# Shaping a nanobody against a HEPN domain protein

A lone tyrosine sits among the polar, charged and aliphatic side chains of a mostly helical site on the target, a HEPN domain-containing protein from Cyanobacteriota. Every structure and outcome described here comes from computation rather than measurement.

Target sequence: MEDYQAAHGQRDQDTGALHRGDRKIAAMHWGGCTIECLLKAMILAQIGNPQQRQWHTSQQPQPHGIERPGHDLQDALRKHQKLADRVNKFPEVRSWLSRVNDPGGHFIHLRYSADEPDSEAYKEWWTAYERLYRWLVKQTTQM

Starting nanobody: DVQLVESGGGLVQPGGSLRLSCAASESSIKPYFIAWYRQGPGEQRELVAVITSRGDAFYADSVKGRFTISRDNAKNMVYLLMSNLRPEDTAVYYCNRLLGGPWGQGTQVTVSS

The predicted pose of the binder on its target:
Amino acid sequence: MEDYQAAHGQRDQDTGALHRGDRKIAAMHWGGCTIECLLKAMILAQIGNPQQRQWHTSQQPQPHGIERPGHDLQDALRKHQKLADRVNKFPEVRSWLSRVNDPGGHFIHLRYSADEPDSEAYKEWWTAYERLYRWLVKQTTQM
Amino acid sequence: DVQLVESGGGLVQPGGSLRLSCAASESSIKPYFIAWYRQGPGEQRELVAVITSRGDAFYADSVKGRFTISRDNAKNMVYLLMSNLRPEDTAVYYCNRLLGGPWGQGTQVTVSS
């Protein structure tokens, strides 16, 4: 069983260490993965019955019908309507999400890349990551 | 799976202080966001405070400035320091992972003159 609650916390700490070590490509990759894990945790938390907090599959059907999202953060957001509505109210939040999802190509593809971002692009990414992560954490306190 | 046990509740006069403890076993709390909740008589359980894995704290408006959440990852503990307690703070207090986990028995806090 995947533990997204533990995973996003650990990946955020990893992202911070990579940022402090000036490991830009890795920080952007793992920062995207951090948000992915947090979104997955939030999606499953919608399910009132903790024993049903599993993805819907053909092998293990669930009453809620929610399938595991892939790596695209916008696609994941669509599986949480209340959160999607809140994101859509705030242009700055939409901008942070877009930047983290696609810092110069989708974040998940950075694991195959050696293309260093310039310092200004990276600084903008880090700001977006920090603000998005903090904003999403605040949303979990209101659900 | 992390297991959380609450302690430190009791009877206290208005204006008094208590420190609640949330002891974890079986696994580390280090990666988790931990929250304190409370449930008064006939009321729904409400969020009181959250501490992130980074140590950032968030509070419900009703307790801001009076309550402090903290964590000690080396001791596998989370604490809620409650100061300037009021009768309306009377409740059973629970700690849990922020996005869900098994509930413990809680610890009773009673604020009465």

Numbering is sequential along each chain, with no antibody scheme applied. Every substitution is in the binder, and each mutant is built on and compared with the running best, initially the starting nanobody.

## CDR1 and CDR2 against the helices

Introduced into the binder, D56S compromises predicted affinity. Asp56 forms a salt bridge with target Arg134, whereas the neutral serine finds no lasting partner, so the charge pair probably matters. Asp56 stays.

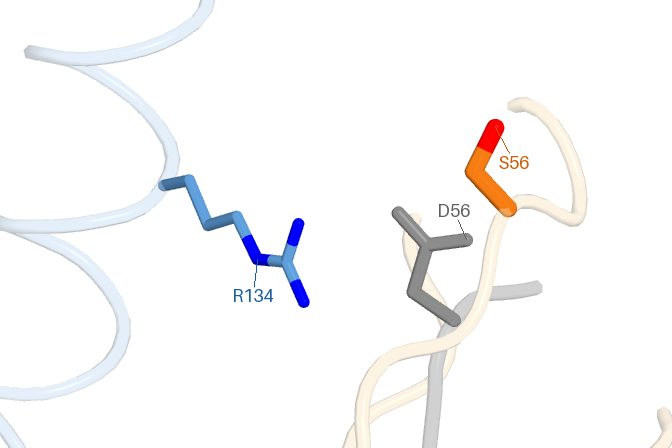
D56S beside target Arg134, with the old side chain gray, the new one orange and the target blue. In every panel, a dashed line is a polar contact in that particular model; the text counts only contacts that most of the models share.

Here F33L is examined, and it enhances predicted binding. Phe33 in CDR1 rests against target His8, Tyr133 and Val137. Leucine keeps only His8 in this model, but binder Lys30, Pro31 and Thr52 gain contacts, suggesting that less bulk lets the surrounding loops settle. This mutant becomes the running best.

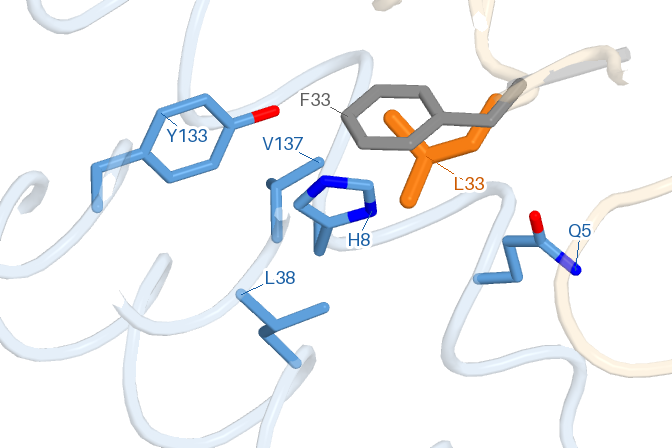
F33L among target His8, Tyr133 and Val137.

Introducing S53R is predicted to raise binding. Ser53 in CDR2 makes a backbone hydrogen bond to target Gln13. The longer arginine lies against Gln13 and hydrogen-bonds to both it and target Gln10, so reach seems useful here. S53R is carried forward.

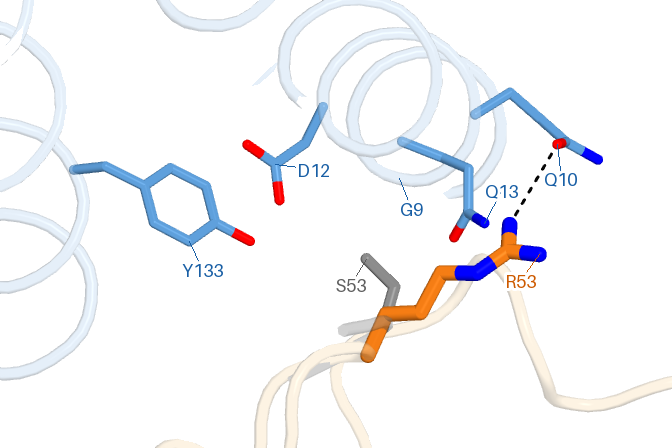
S53R with target Gln10, Asp12 and Gln13.

With Y32F, computed affinity is roughly conserved. Tyr32 hydrogen-bonds to target Asp3 and touches Asp3, Gln5 and Ala6, while phenylalanine retains only Ala6. The hydroxyl appears dispensable, but the running best keeps Tyr32.

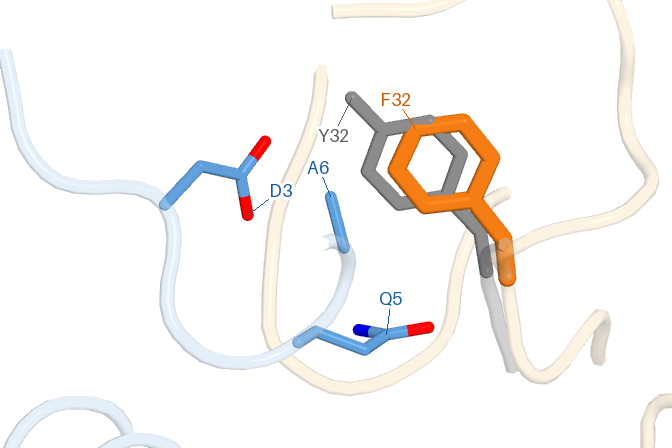
Y32F beside target Asp3, Gln5 and Ala6.

Next comes L33D, which diminishes modelled binding. In the running best, Leu33 contacts target Gln5, His8 and Val137, and its backbone hydrogen-bonds to Gln5. Aspartate trades all this for a hydrogen bond to target Tyr133, probably too little to repay stripping water from a charge. Leu33 stays.

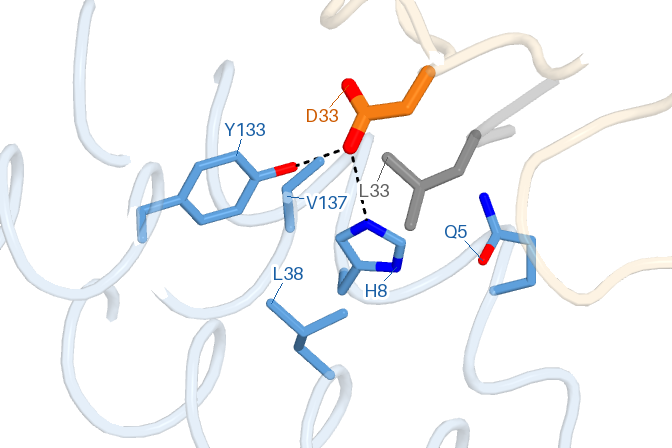
L33D among target Gln5, His8, Tyr133 and Val137.

## CDR3 and the loops alongside it

Introducing L33I, R54I and L99I together is expected to lower binding. Ile33 keeps most of leucine's contacts, and Ile99 holds target Ala41 and Ala45, but neither side chain rests on target Gln5 any longer. Ile54 gives up arginine's salt bridges to target Asp12 and Glu130 and its contact with Tyr133. The cost cannot be assigned to one substitution, and none is kept.

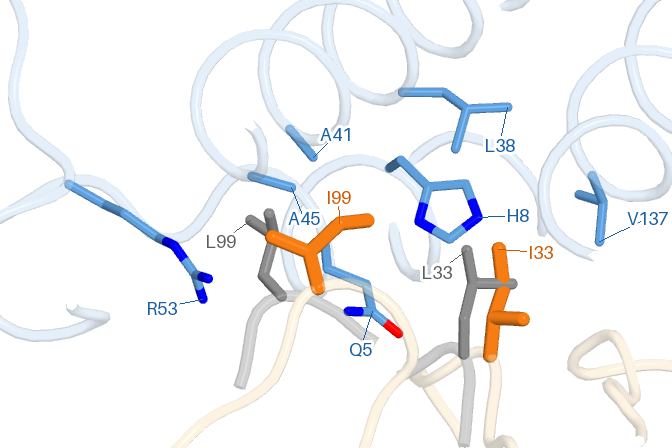
L99I and L33I with target Gln5, His8, Ala41, Ala45 and Val137.

Together, R54K, L99F and G101E give an improved predicted affinity. Phe99 leaves target Gln5 but adds Met42 and Thr140 to Ala41 and Ala45, a largely nonpolar patch suited to a ring. Where Gly101 had no stable contact, glutamate meets target Pro50 and forms a salt bridge with target Arg53.

Lys54 loses arginine's salt bridges and only grazes target Asp12, which now pairs with the binder's own Arg53. The three substitutions cannot be credited separately, and all enter the running best.

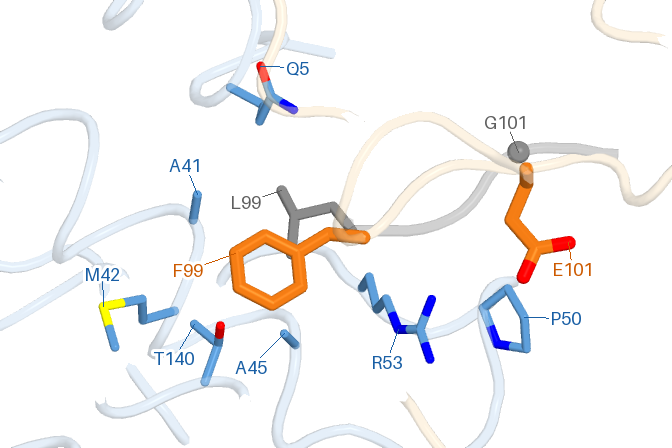
L99F and G101E with target Ala41, Met42, Ala45, Pro50, Arg53 and Thr140.

Here F58Y, F99Y and E101R are examined, and predicted binding is greatly diminished. Tyr58 preserves phenylalanine's contacts with target Arg134, Val137 and Lys138, and Tyr99 keeps its patch while adding Gln5. Arg101, however, replaces the salt bridge with a positive charge near target Arg53. Repulsion is a plausible cause, although the new hydroxyls may contribute. The set is dropped.

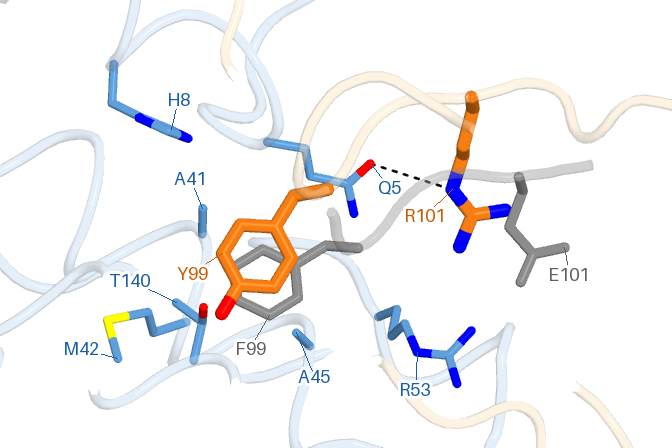
F99Y and E101R with target Gln5, Ala41, Met42, Ala45 and Arg53.

## Around target Val137 and His8

Introducing V50Y sharply lowers predicted binding. Val50 in CDR2 sits against target Val137, where a tyrosine may simply not fit. The mutant cannot be placed reliably on the target, so no contacts confirm this. Val50 stays.

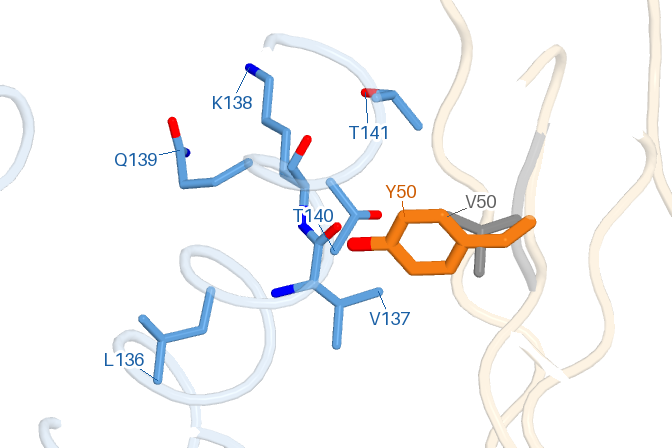
V50Y laid onto the running best's pose, near target Val137, Thr140 and Thr141.

Tried on the current running best, L33D again compromises computed affinity. Aspartate touches and hydrogen-bonds to target Tyr133 but abandons Gln5, His8 and Val137. A loss in both backgrounds suggests a local mismatch, and leucine is retained.

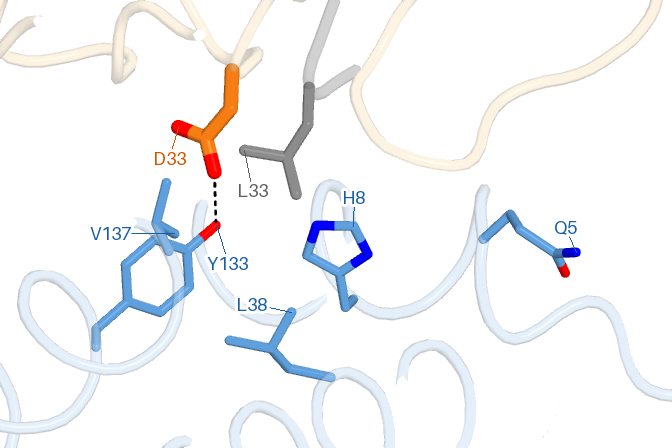
L33D with target Gln5, His8, Tyr133 and Val137.

With L33Y, modelled binding is greatly diminished. Tyrosine reaches target His8, Gly9, Tyr133 and Val137 and hydrogen-bonds to Asp12. Yet the backbone bond to target Gln5 disappears, and binder Thr52 loses Tyr133 and Val137. The ring seems to win its contacts at its neighbor's expense, and it is not kept.

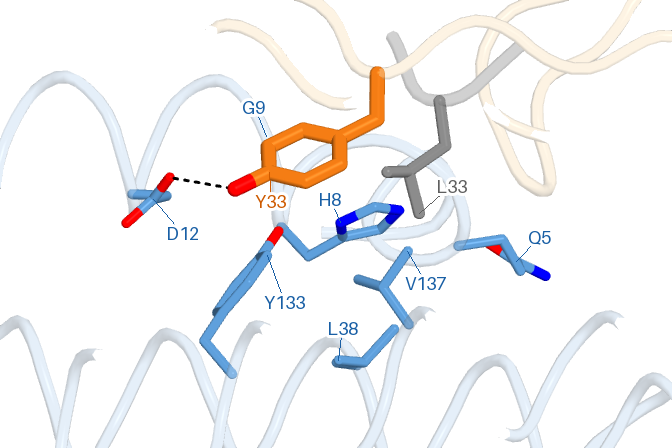
L33Y among target His8, Gly9, Asp12, Tyr133 and Val137.

Introducing L33W is predicted to lower binding steeply. No trustworthy bound arrangement emerges, so crowding of leucine's space between target Gln5, His8 and Val137 is only an inference. It does fit leucine's advantage over phenylalanine and tyrosine. Leu33 remains.

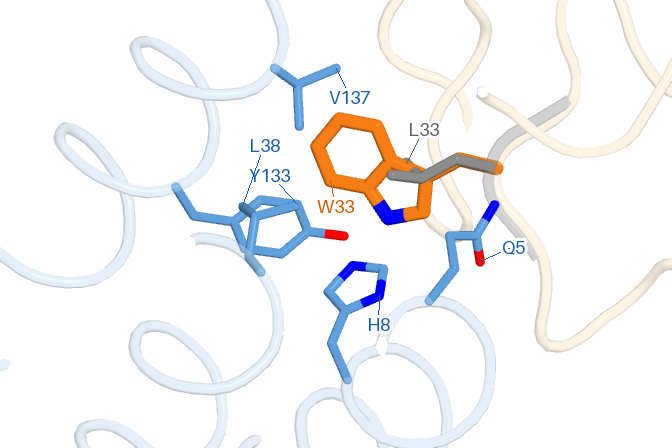
L33W laid onto the running best's pose, near target Gln5, His8, Tyr133 and Val137.

## Across the binding face

Combining R53W, F58S and E101W leaves predicted affinity about the same. Trp53 lies against target Asp12 and Gln13 as arginine did, with a hydrogen bond replacing the Asp12 salt bridge. Ser58 retains only target Lys138. Trp101 touches target Pro50 and Gln51 but lacks glutamate's salt bridge. New contacts from binder Lys30 and Pro31 may help offset these losses. The running best is unchanged.

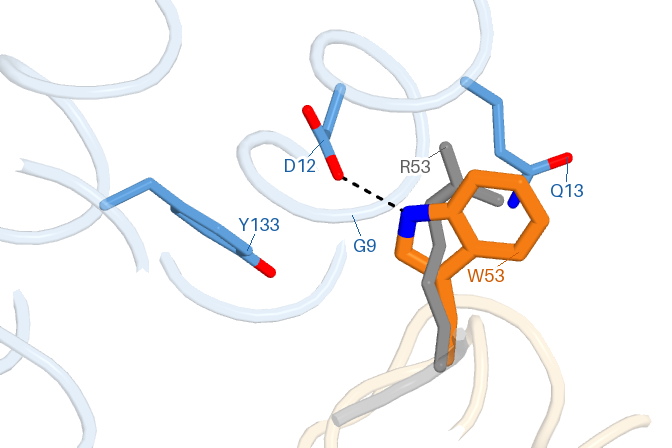
R53W beside target Gly9, Asp12 and Gln13.

Here V50S is examined, and computed binding falls greatly. Valine's contact with target Val137 gives way to a serine that merely brushes Val137, Thr140 and Thr141. Taken with V50Y, this suggests a need for a compact hydrophobic group. Valine is kept.

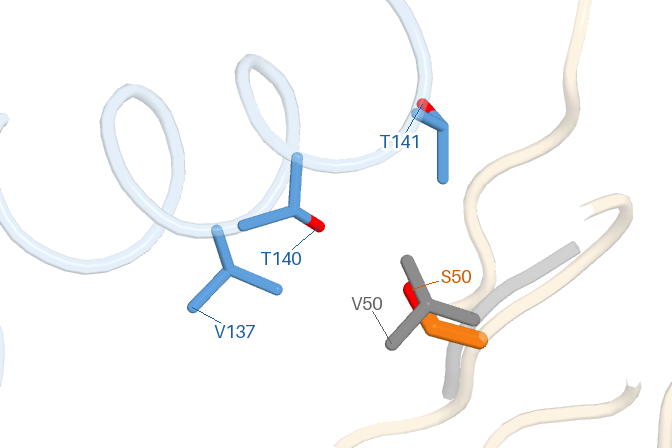
V50S near target Val137, Thr140 and Thr141.

Introducing L33N is expected to lower binding. Asparagine hydrogen-bonds to target His8 and Tyr133 but loses leucine's contacts with Gln5 and Val137. Since it is neutral and close to leucine in size, polarity even without charge appears unwelcome here. Leu33 stays.

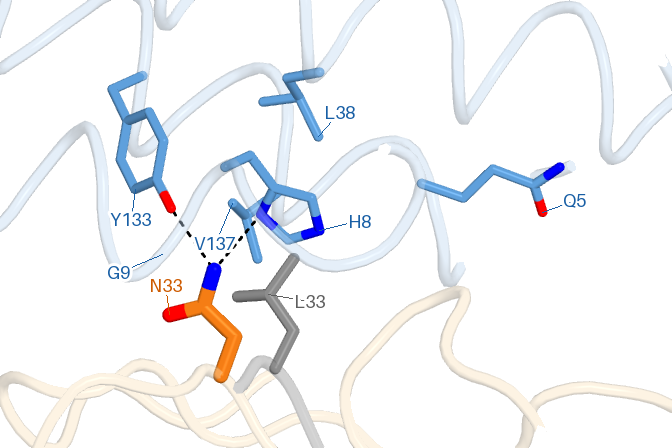
L33N among target Gln5, His8, Tyr133 and Val137.

Introduced into CDR3, L98G severely compromises predicted affinity. Leu98 leans on target Thr140 and makes a backbone hydrogen bond to Gln5. Glycine scarcely reaches Gln5, and binder Leu33 loses its hold on that residue too. The leucine probably steadies the loop as well as filling space, and it is retained.

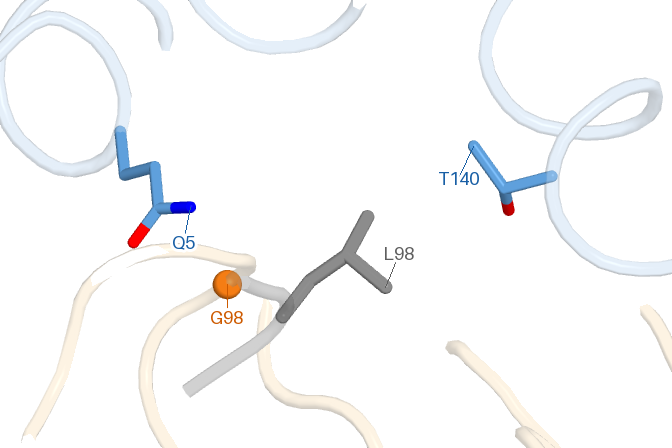
L98G with target Gln5 and Thr140.

Here R53N is examined, and it diminishes modelled binding. Asparagine hydrogen-bonds to the backbone of target Gly9 but gives up arginine's contact with Gln13 and salt bridge with Asp12. Binder Lys54 takes over that charge pair, apparently without making up the difference. Like serine, asparagine may be too short, and arginine stays.

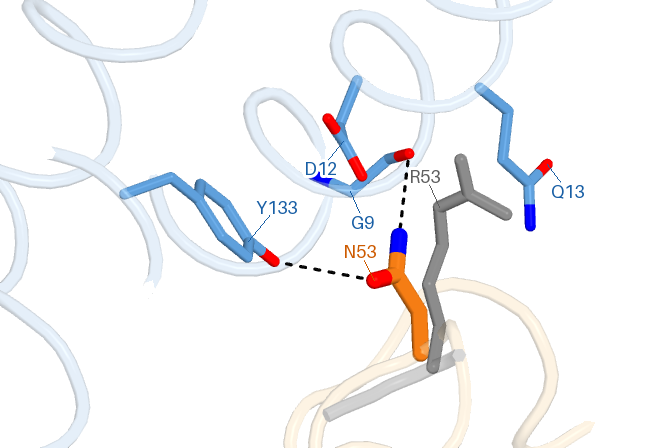
R53N beside target Gly9, Asp12 and Gln13.

## The whole interface

The best design overall carries F33L, S53R, R54K, L99F and G101E. It is predicted to bind far better than the starting nanobody, and its interface is modelled with confidence.

Final sequence: DVQLVESGGGLVQPGGSLRLSCAASESSIKPYLIAWYRQGPGEQRELVAVITRKGDAFYADSVKGRFTISRDNAKNMVYLLMSNLRPEDTAVYYCNRLFGEPWGQGTQVTVSS

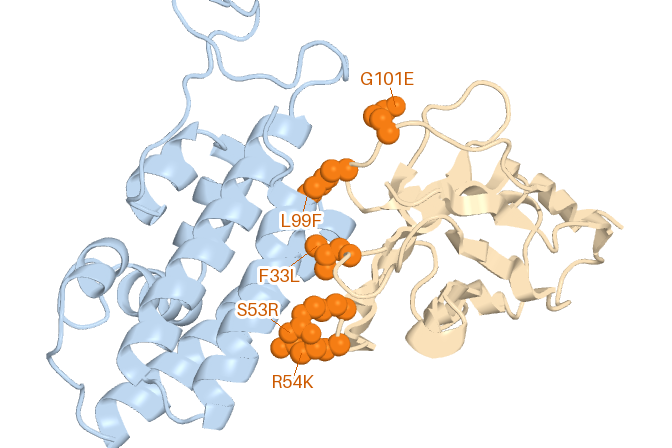
The final complex, with the target pale blue, the binder pale orange and the side chains that differ from the start as orange spheres.

What this target wants, according to the predictions, is first a closely fitted hydrophobic center. They favor a medium aliphatic residue at binder position 33, against target Gln5, His8 and Val137, along with valine at 50 against Val137 and leucine at 98 against Thr140.

Around that center, they favor aspartate at binder position 56, facing target Arg134, and a long side chain such as arginine at 53, reaching target Asp12 and Gln13. Phenylalanine at 99 on the target's Ala41 patch and glutamate at 101 beside target Arg53 are supported only as part of a combination.

The predictions disfavor aromatic or polar residues at binder position 33, a bulky or small polar residue at 50, glycine at 98 and, less certainly, a positive charge at 101. Near the center, they favor a nonpolar side chain of matching size over one that adds hydrogen bonds.